# Nanobody variants against holo-[acyl-carrier-protein] synthase

The target is holo-[acyl-carrier-protein] synthase: MIEVERVRRAALRHGERFYARFFTSRERQICAEQPQRLAARFAAKEAAAKALGTGIGAVRWLDLEIDCDEHGRPILRLHGAAAELAQQLCLTTWEVSLSHTETHAIAFVVALG

The starting nanobody, numbered sequentially along its chain: QVQLVESGGGLVQPGGSLRLSCAASGRGFENYFINWVRQPPGKGLEWVSGIANDGLFDTYADSVEGRFTIIRDNDKKMVYLQMTSLKTEDTAVYYCAKGFSFLPDDGLEYEGQGTQVTVSS

Computed backbone of the complex, before any changes:
Amino acid sequence: MIEVERVRRAALRHGERFYARFFTSRERQICAEQPQRLAARFAAKEAAAKALGTGIGAVRWLDLEIDCDEHGRPILRLHGAAAELAQQLCLTTWEVSLSHTETHAIAFVVALG
Amino acid sequence: QVQLVESGGGLVQPGGSLRLSCAASGRGFENYFINWVRQPPGKGLEWVSGIANDGLFDTYADSVEGRFTIIRDNDKKMVYLQMTSLKTEDTAVYYCAKGFSFLPDDGLEYEGQGTQVTVSS
Repeated sequence: MIEVERVRRAALRHGERFYARFFTSRERQICAEQPQRLAARFAAKEAAAKALGTGIGAVRWLDLEIDCDEHGRPILRLHGAAAELAQQLCLTTWEVSLSHTETHAIAFVVALG
Repeated sequence: QVQLVESGGGLVQPGGSLRLSCAASGRGFENYFINWVRQPPGKGLEWVSGIANDGLFDTYADSVEGRFTIIRDNDKKMVYLQMTSLKTEDTAVYYCAKGFSFLPDDGLEYEGQGTQVTVSS
């Protein structure tokens, strides 16, 4: 769970560098720079990194993409080092749930193998 | 594992400055985000500031914005909190904590004893 205001302040402080560092082009398109939607995805990426058992340095933020399926449901797409690590850990199924208010965002990420 | 030890606290007058240090030992420091949290007398923990693992992204609580600066030196395995324009309400025990985000609301891991900052005229 993350406070939306903290995401908004980080984005204001660092501008384009914040968005480019933490979100893929697809995520930015989906979220349209709305702080609550970005905060939910930031929380989901953090949860996914915990499930992989590593610090972020071994797995890039952009390797943990929170996309949508054709019904608008959140899905986790793993790329690069994150995808390789998930395969090594035999984590083959991922479920993502996002929720937010104006002030807080929550993400649940479950990995099964 | 990374272990964190706080130091640099003390007694200062309102308007004064102080620099806290967070020294890391063990492996993997550069993989963690580091946050400063504080516990004012008789109150719970409150988040103060956070910095990304590469040192390029920092953020602050409203109450300290513009007065405190978080700085990270991965080569020396150090994080600092430069405090200026200190107020009596900044009086607290300060802890550094490791995590996977510089924007945490809970779940921070801290193990040190903290360092006392007292702002008093």

All structures and binding outcomes here are computed predictions, not measurements.

## Side chains of CDR3 and CDR2

The first design puts tryptophan in place of Phe102 in the binder's CDR3. Its parent, the starting nanobody, has no reliably modelled position on the target, so the old residue's partners are unknown. Predicted binding is weaker. The variant's placement is also uncertain, leaving no contacts to explain the cost of the larger ring.

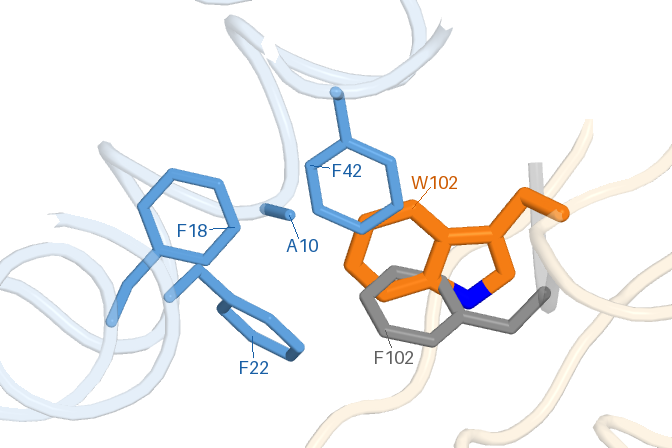
Tryptophan in place of Phe102, with the old side chain gray, the new one orange, and target Ala10, Phe18, Phe22 and Phe42 blue. Throughout, dashed lines are the polar contacts of just the one model drawn; the description keeps to bonds found in a majority of the models.

From the same parent comes lysine in place of Asp54, in CDR2, with glutamate in place of Phe100, in CDR3. The calculation disfavors the pair. One substitution reverses a charge and the other trades a ring for an acid, and without a dependable pose either could be responsible.

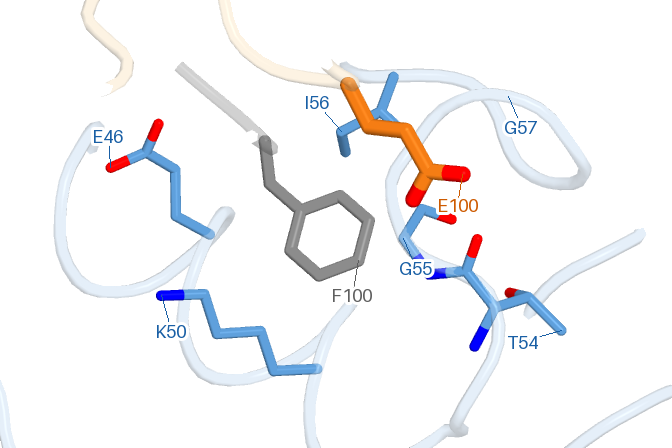
Glutamate in place of Phe100, shown with target Glu46, Lys50 and Thr54 through Gly57.

Next, asparagine in place of Asp58 is combined with histidine in place of Leu103. This design is predicted to bind more weakly, and its orientation is unresolved. The cost might lie in the lost charge or in making a hydrophobic position more polar.

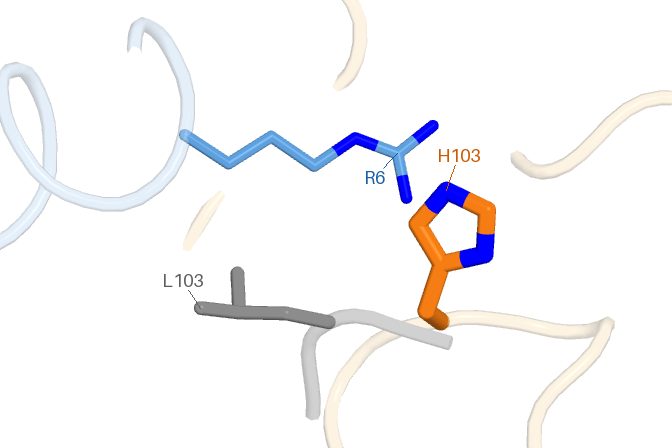
Histidine in place of Leu103, with target Arg6 and the parent overlaid on the variant's pose.

Asparagine in place of Asp58 returns, now with glutamine in place of Asp54. The calculation favors the parent. Both substitutions turn acids into neutral amides, which hints that negative charge in CDR2 is useful, though there is no trustworthy complex to show why.

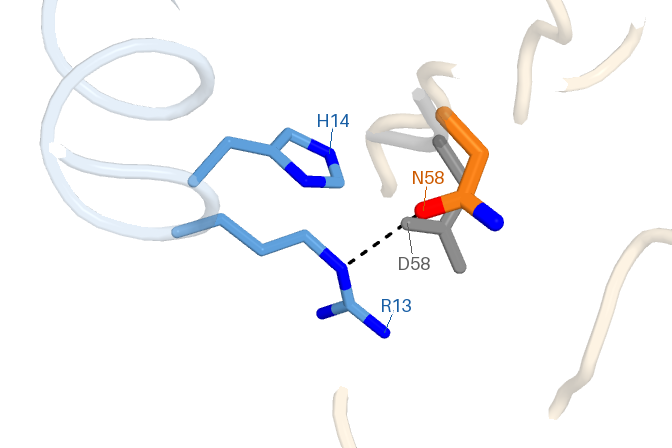
Asparagine in place of Asp58, drawn with target Arg13 and His14.

## Binder positions 57 and 105

Tyrosine in place of Phe57 comes with isoleucine in place of Asp105. Modelled binding weakens. The design adds a hydroxyl to one loop and removes a charge from the other, and its uncertain docking offers no way to tell the effects apart.

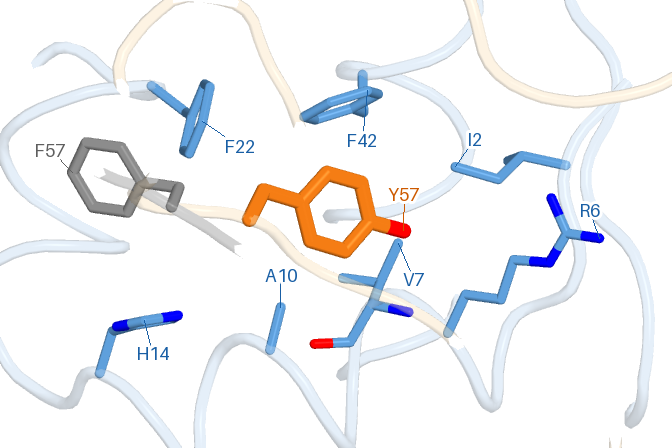
Tyrosine in place of Phe57, among target residues including Arg6, Ala10, His14, Phe22 and Phe42.

Tyrosine in place of Asp105 is tried alone. Predicted binding is essentially unchanged, and the parent is kept. In this poorly placed binder, position 105 seems to have little preference between an acid and a phenol.

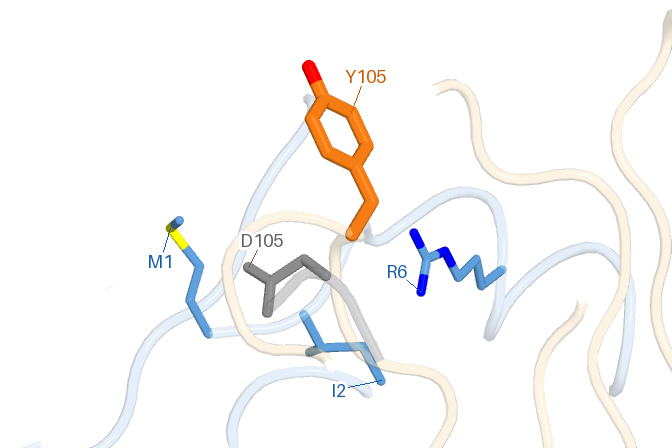
Tyrosine in place of Asp105, with target Met1, Ile2 and Arg6.

Another design isolates tyrosine in place of Phe57. It is disfavored by the calculation, so a single added hydroxyl carries a cost. Burying that group without a hydrogen-bond partner would be one explanation, but the geometry is too doubtful to confirm it.

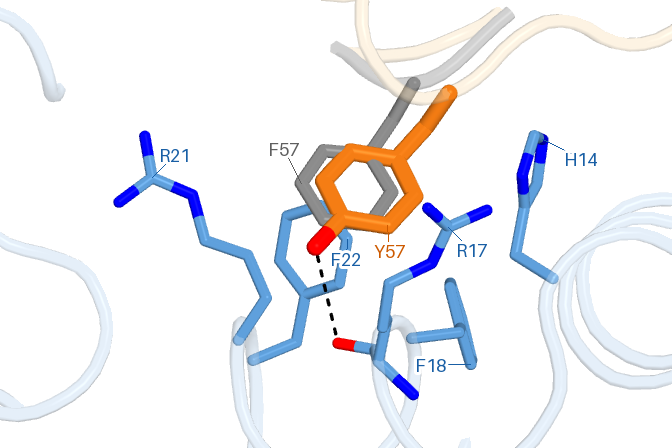
Tyrosine in place of Phe57, with target His14, Arg17, Phe18, Arg21 and Phe22.

## Binder residues 100 to 104 and the CDR2 loop

Asparagine in place of Asp54 is paired with lysine in place of Pro104. Binding is predicted to be weaker, with no settled pose to interpret. Every design that removes Asp54 has lost ground, though always with a second substitution alongside.

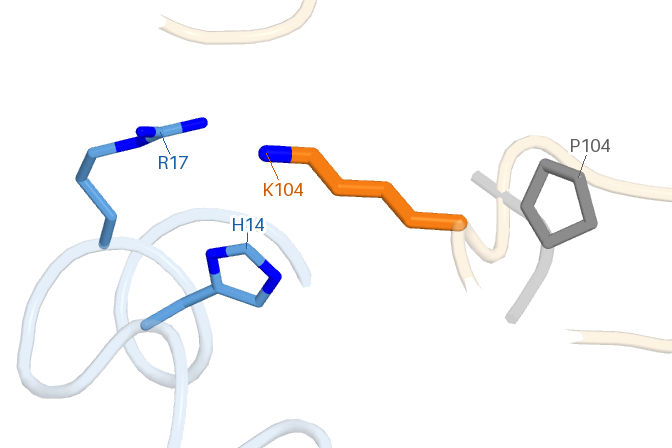
Lysine in place of Pro104, with target His14 and Arg17 and the parent superposed on the variant's pose.

The next design carries glutamate in place of Thr59 and lysine in place of Phe100. The parent is again favored. Charges of both signs at position 100 have now accompanied a loss, perhaps because the ring matters, but no reliable contacts support that reading.

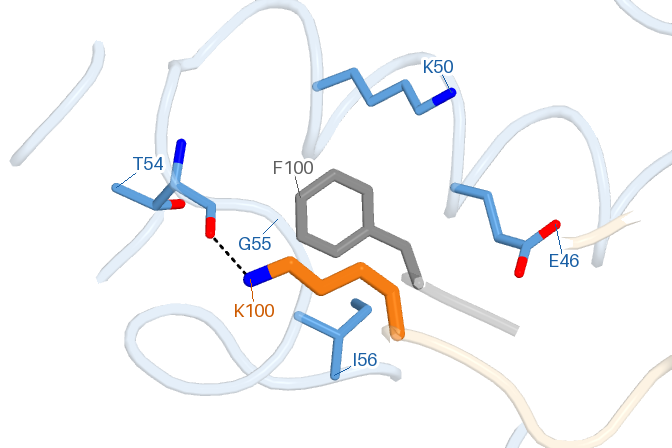
Lysine in place of Phe100, with target Glu46, Lys50, Thr54, Gly55 and Ile56.

Aspartate in place of Phe100 is then combined with valine in place of Ser101. Computed binding is weaker, and the placement stays ambiguous. This fits a dislike of charge at position 100, although the branched valine could equally disturb the loop.

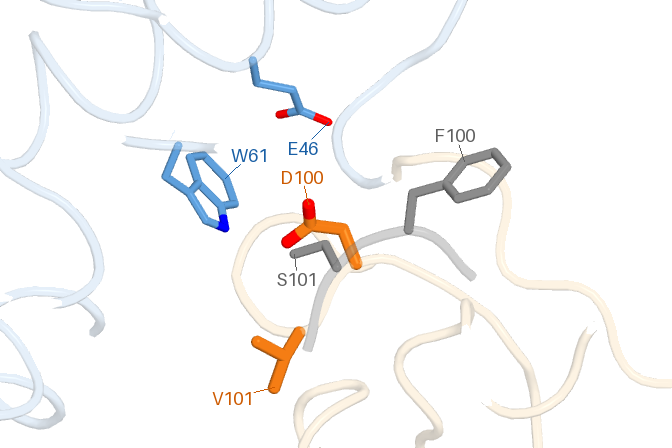
Aspartate in place of Phe100 and valine in place of Ser101, with target Glu46 and Trp61 and the parent laid onto the variant's pose.

Tyrosine goes in place of both Ser101 and Leu103. The calculation disfavors the result. Extra aromatic bulk in CDR3 is not enough to give the binder a defined seat, and neither ring can be singled out as the cause.

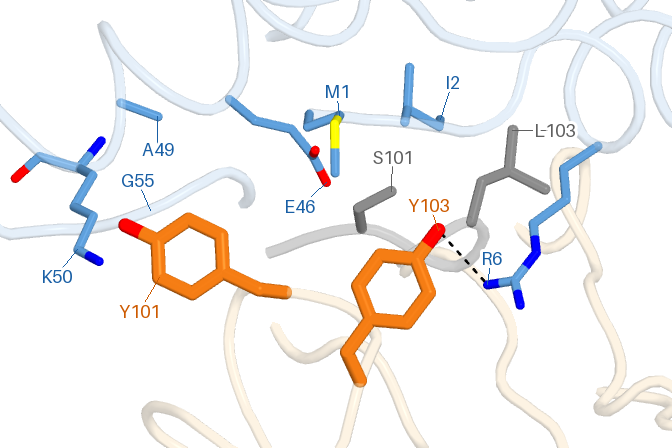
Tyrosines in place of Ser101 and Leu103, with target residues including Ile2, Arg6, Glu46 and Lys50.

Arginine in place of Phe102 is tested by itself. Predicted binding falls below the parent's. Since tryptophan also loses here, the position may prefer a nonpolar ring of modest size, although neither variant docks convincingly.

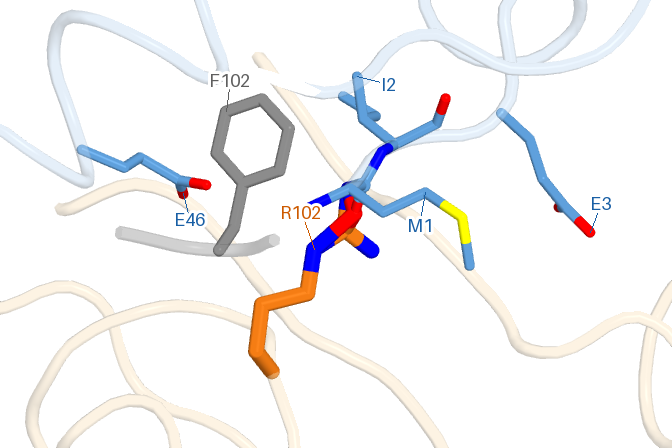
Arginine in place of Phe102, with target Met1, Ile2, Glu3 and Glu46 and the parent overlaid on the variant's pose.

Tyrosine in place of Asn53 comes with isoleucine in place of Leu103. The pair weakens modelled binding, so the starting sequence remains the parent. With the complex still ill defined, contacts cannot account for the result.

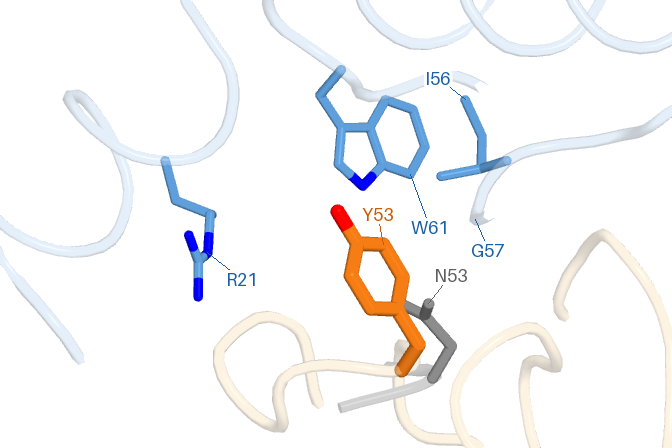
Tyrosine in place of Asn53, shown with target Arg21, Ile56, Gly57 and Trp61.

Serine in place of Ala52 is paired with glycine in place of Pro104. Predicted binding is far stronger, and this design becomes the parent. The binder now takes a credible pose, yet neither new residue does much at the interface: Ser52 has no consistent target contact, and Gly104 only grazes target Arg6.

The effect is therefore probably indirect. Proline restricts the backbone while glycine frees it, which may let the neighbouring CDR3 side chains settle against the target. Serine could instead support CDR2 through an internal hydrogen bond. The two arrive together, so neither can take the credit alone.

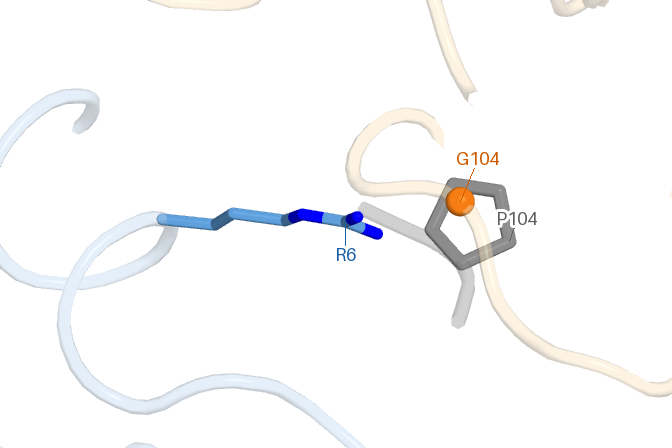
Glycine in place of Pro104, drawn with target Arg6.

## The target's helical face and the Ile56 loop

On this parent, tryptophan in place of Asn53 is combined with tyrosine in place of Phe100. Asn53 hydrogen-bonds to target Arg21, while Phe100 lies against target Glu46, Ala49, Lys50, Gly55 and Ile56. The calculation favors the design, and both substitutions are carried forward.

Trp53 gives up the hydrogen bond and rests against target Arg21, Phe22, Ile56 and Trp61. Covering that largely hydrophobic patch with an indole plausibly outweighs the lost polar contact. The earlier tyrosine at 53 had a different parent and companion substitution, so it is not a clean comparison. Tyr100 keeps the old ring's neighbours except target Ile56, and its hydroxyl may suit the charged surroundings. The gain could come from either site or both.

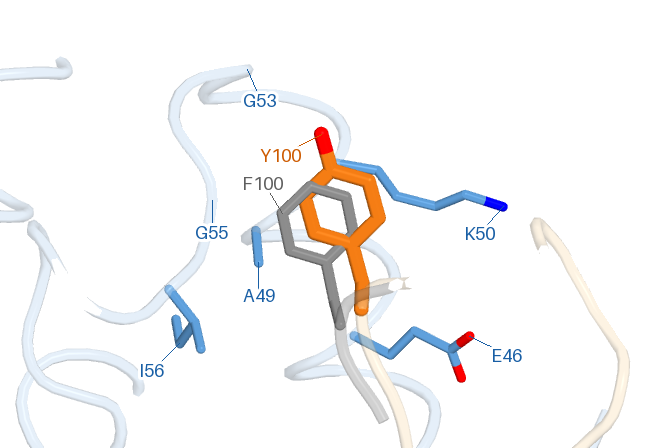
Tyrosine in place of Phe100, with target Glu46, Ala49, Lys50, Gly53, Gly55 and Ile56.

Next comes phenylalanine in place of Leu103. The leucine touches target Ile2, Arg6 and Phe42, and makes a backbone hydrogen bond to that arginine. Binding is predicted to be stronger, making this the new parent.

Phe103 preserves those interactions and also reaches target Val7, Ala10 and Phe18. As the only substitution, it accounts for the gain, probably by filling a hydrophobic recess that leucine occupies incompletely. Histidine and tyrosine are more polar and isoleucine is shorter, which fits their earlier losses, though each came with another substitution in the starting binder.

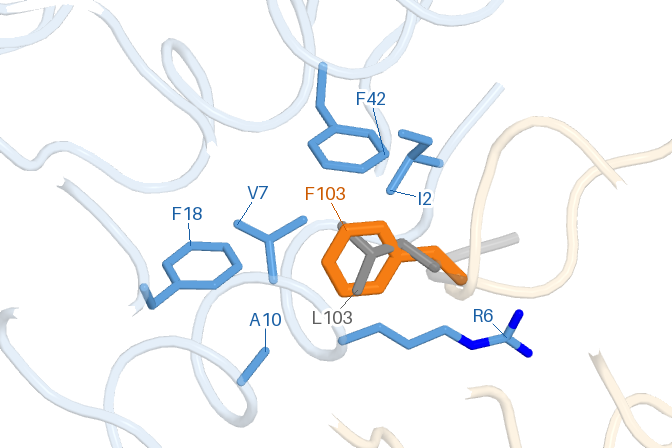
Phenylalanine in place of Leu103, with target Ile2, Arg6, Val7, Ala10, Phe18 and Phe42.

Leucine in place of Phe33, in CDR1, is tried with tryptophan in place of Phe57. In the parent, Phe33 sits against target Phe22, Phe42, Ile56 and Trp61, and Phe57 lies among target His14, Arg17, Phe18, Arg21 and Phe22. Predicted binding is much weaker, and the parent stays. The variant loses its defined pose, so new contacts cannot be assigned. Leucine may underfill an aromatic cluster, tryptophan may crowd a site that fits phenylalanine, or both may happen.

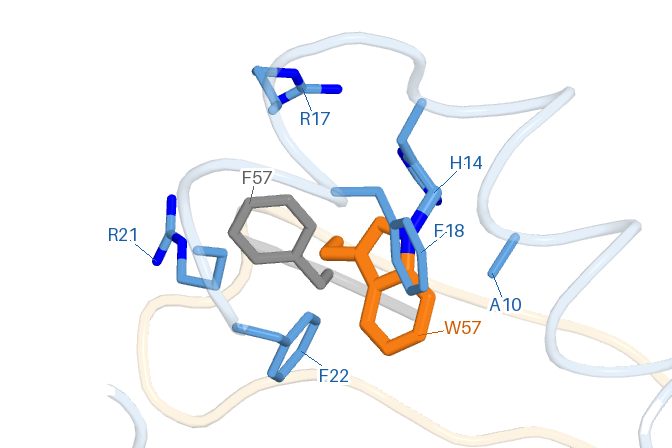
Tryptophan in place of Phe57, with target Ala10, His14, Arg17, Phe18, Arg21 and Phe22.

Tyrosine in place of Phe57 is combined with glutamate in place of Phe103. Phe57 has the contacts just described, and Phe103 covers the patch that includes target Ile2, Val7, Phe18 and Phe42. The calculation strongly disfavors this design, and it is set aside. Here too the binder can no longer be placed reliably. A carboxylate would be costly to bury among those nonpolar side chains, but tyrosine at 57 is already unfavorable alone in the starting binder, so both may contribute.

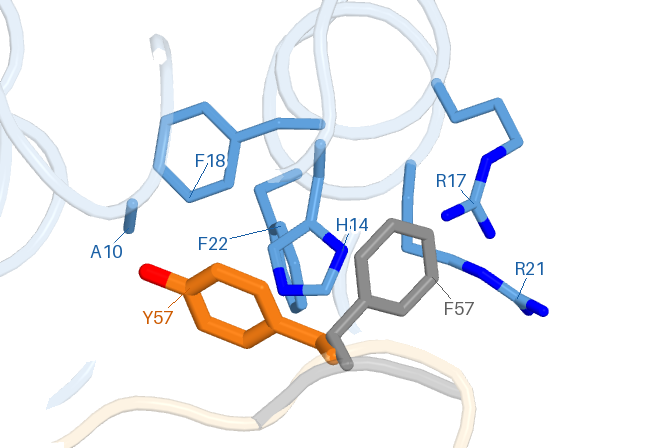
Tyrosine in place of Phe57, with the variant laid onto the parent's pose beside target residues including His14, Phe18, Arg21 and Phe22.

## The whole interface

The best design of the series carries Ser52, Trp53, Tyr100, Phe103 and Gly104. Its predicted binding is far stronger than the starting nanobody's, and its interface is modelled with confidence.

Its sequence is: QVQLVESGGGLVQPGGSLRLSCAASGRGFENYFINWVRQPPGKGLEWVSGISWDGLFDTYADSVEGRFTIIRDNDKKMVYLQMTSLKTEDTAVYYCAKGYSFFGDDGLEYEGQGTQVTVSS

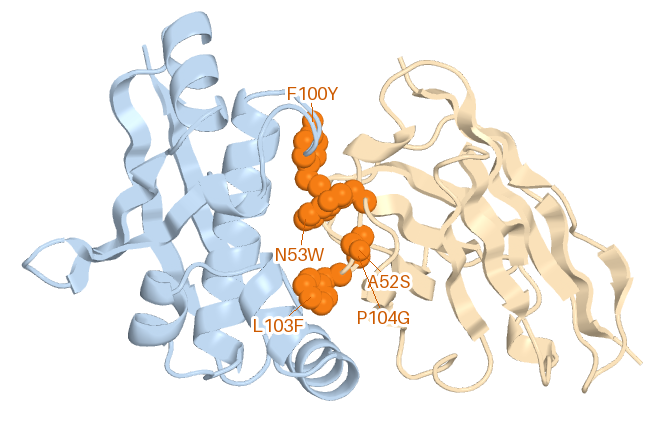
The whole complex, with the target pale blue, the binder pale orange, and side chains that differ from the start as orange spheres.

The predictions favor a binder that covers the hydrophobic surface around target Phe18, Phe22, Phe42, Ile56 and Trp61 with aromatic rings. Binder Phe33, Trp53, Phe57, Phe102 and Phe103 supply them, with Tyr100 alongside, against target Glu46, Ala49, Lys50 and Gly55. The evidence for phenylalanine is cleanest at binder positions 57, 102 and 103, where single substitutions test it.

Around this core, the modelled complex pairs binder acids with target arginines: Asp54 with Arg21, Asp58 with Arg13, and both Asp62 and Glu65 with Arg9. Binder Asp58 also hydrogen-bonds to target His14, and binder Asn31 to the backbone of target Ile56 and Gly57. None of these is tested in isolation. Nor does an acid suit every site, since binder Asp105 lies close to the like charge of target Glu46.

The calculations argue against tyrosine at binder position 57 and tryptophan or arginine at 102. Less directly, they disfavor charges at 100 or 103, leucine at 33, tryptophan at 57 and removal of the CDR2 acids. What they favor is a closely fitted aromatic core, acids facing the target's arginines, and the small serine and glycine pair at 52 and 104, which may let the loops bring those side chains into place.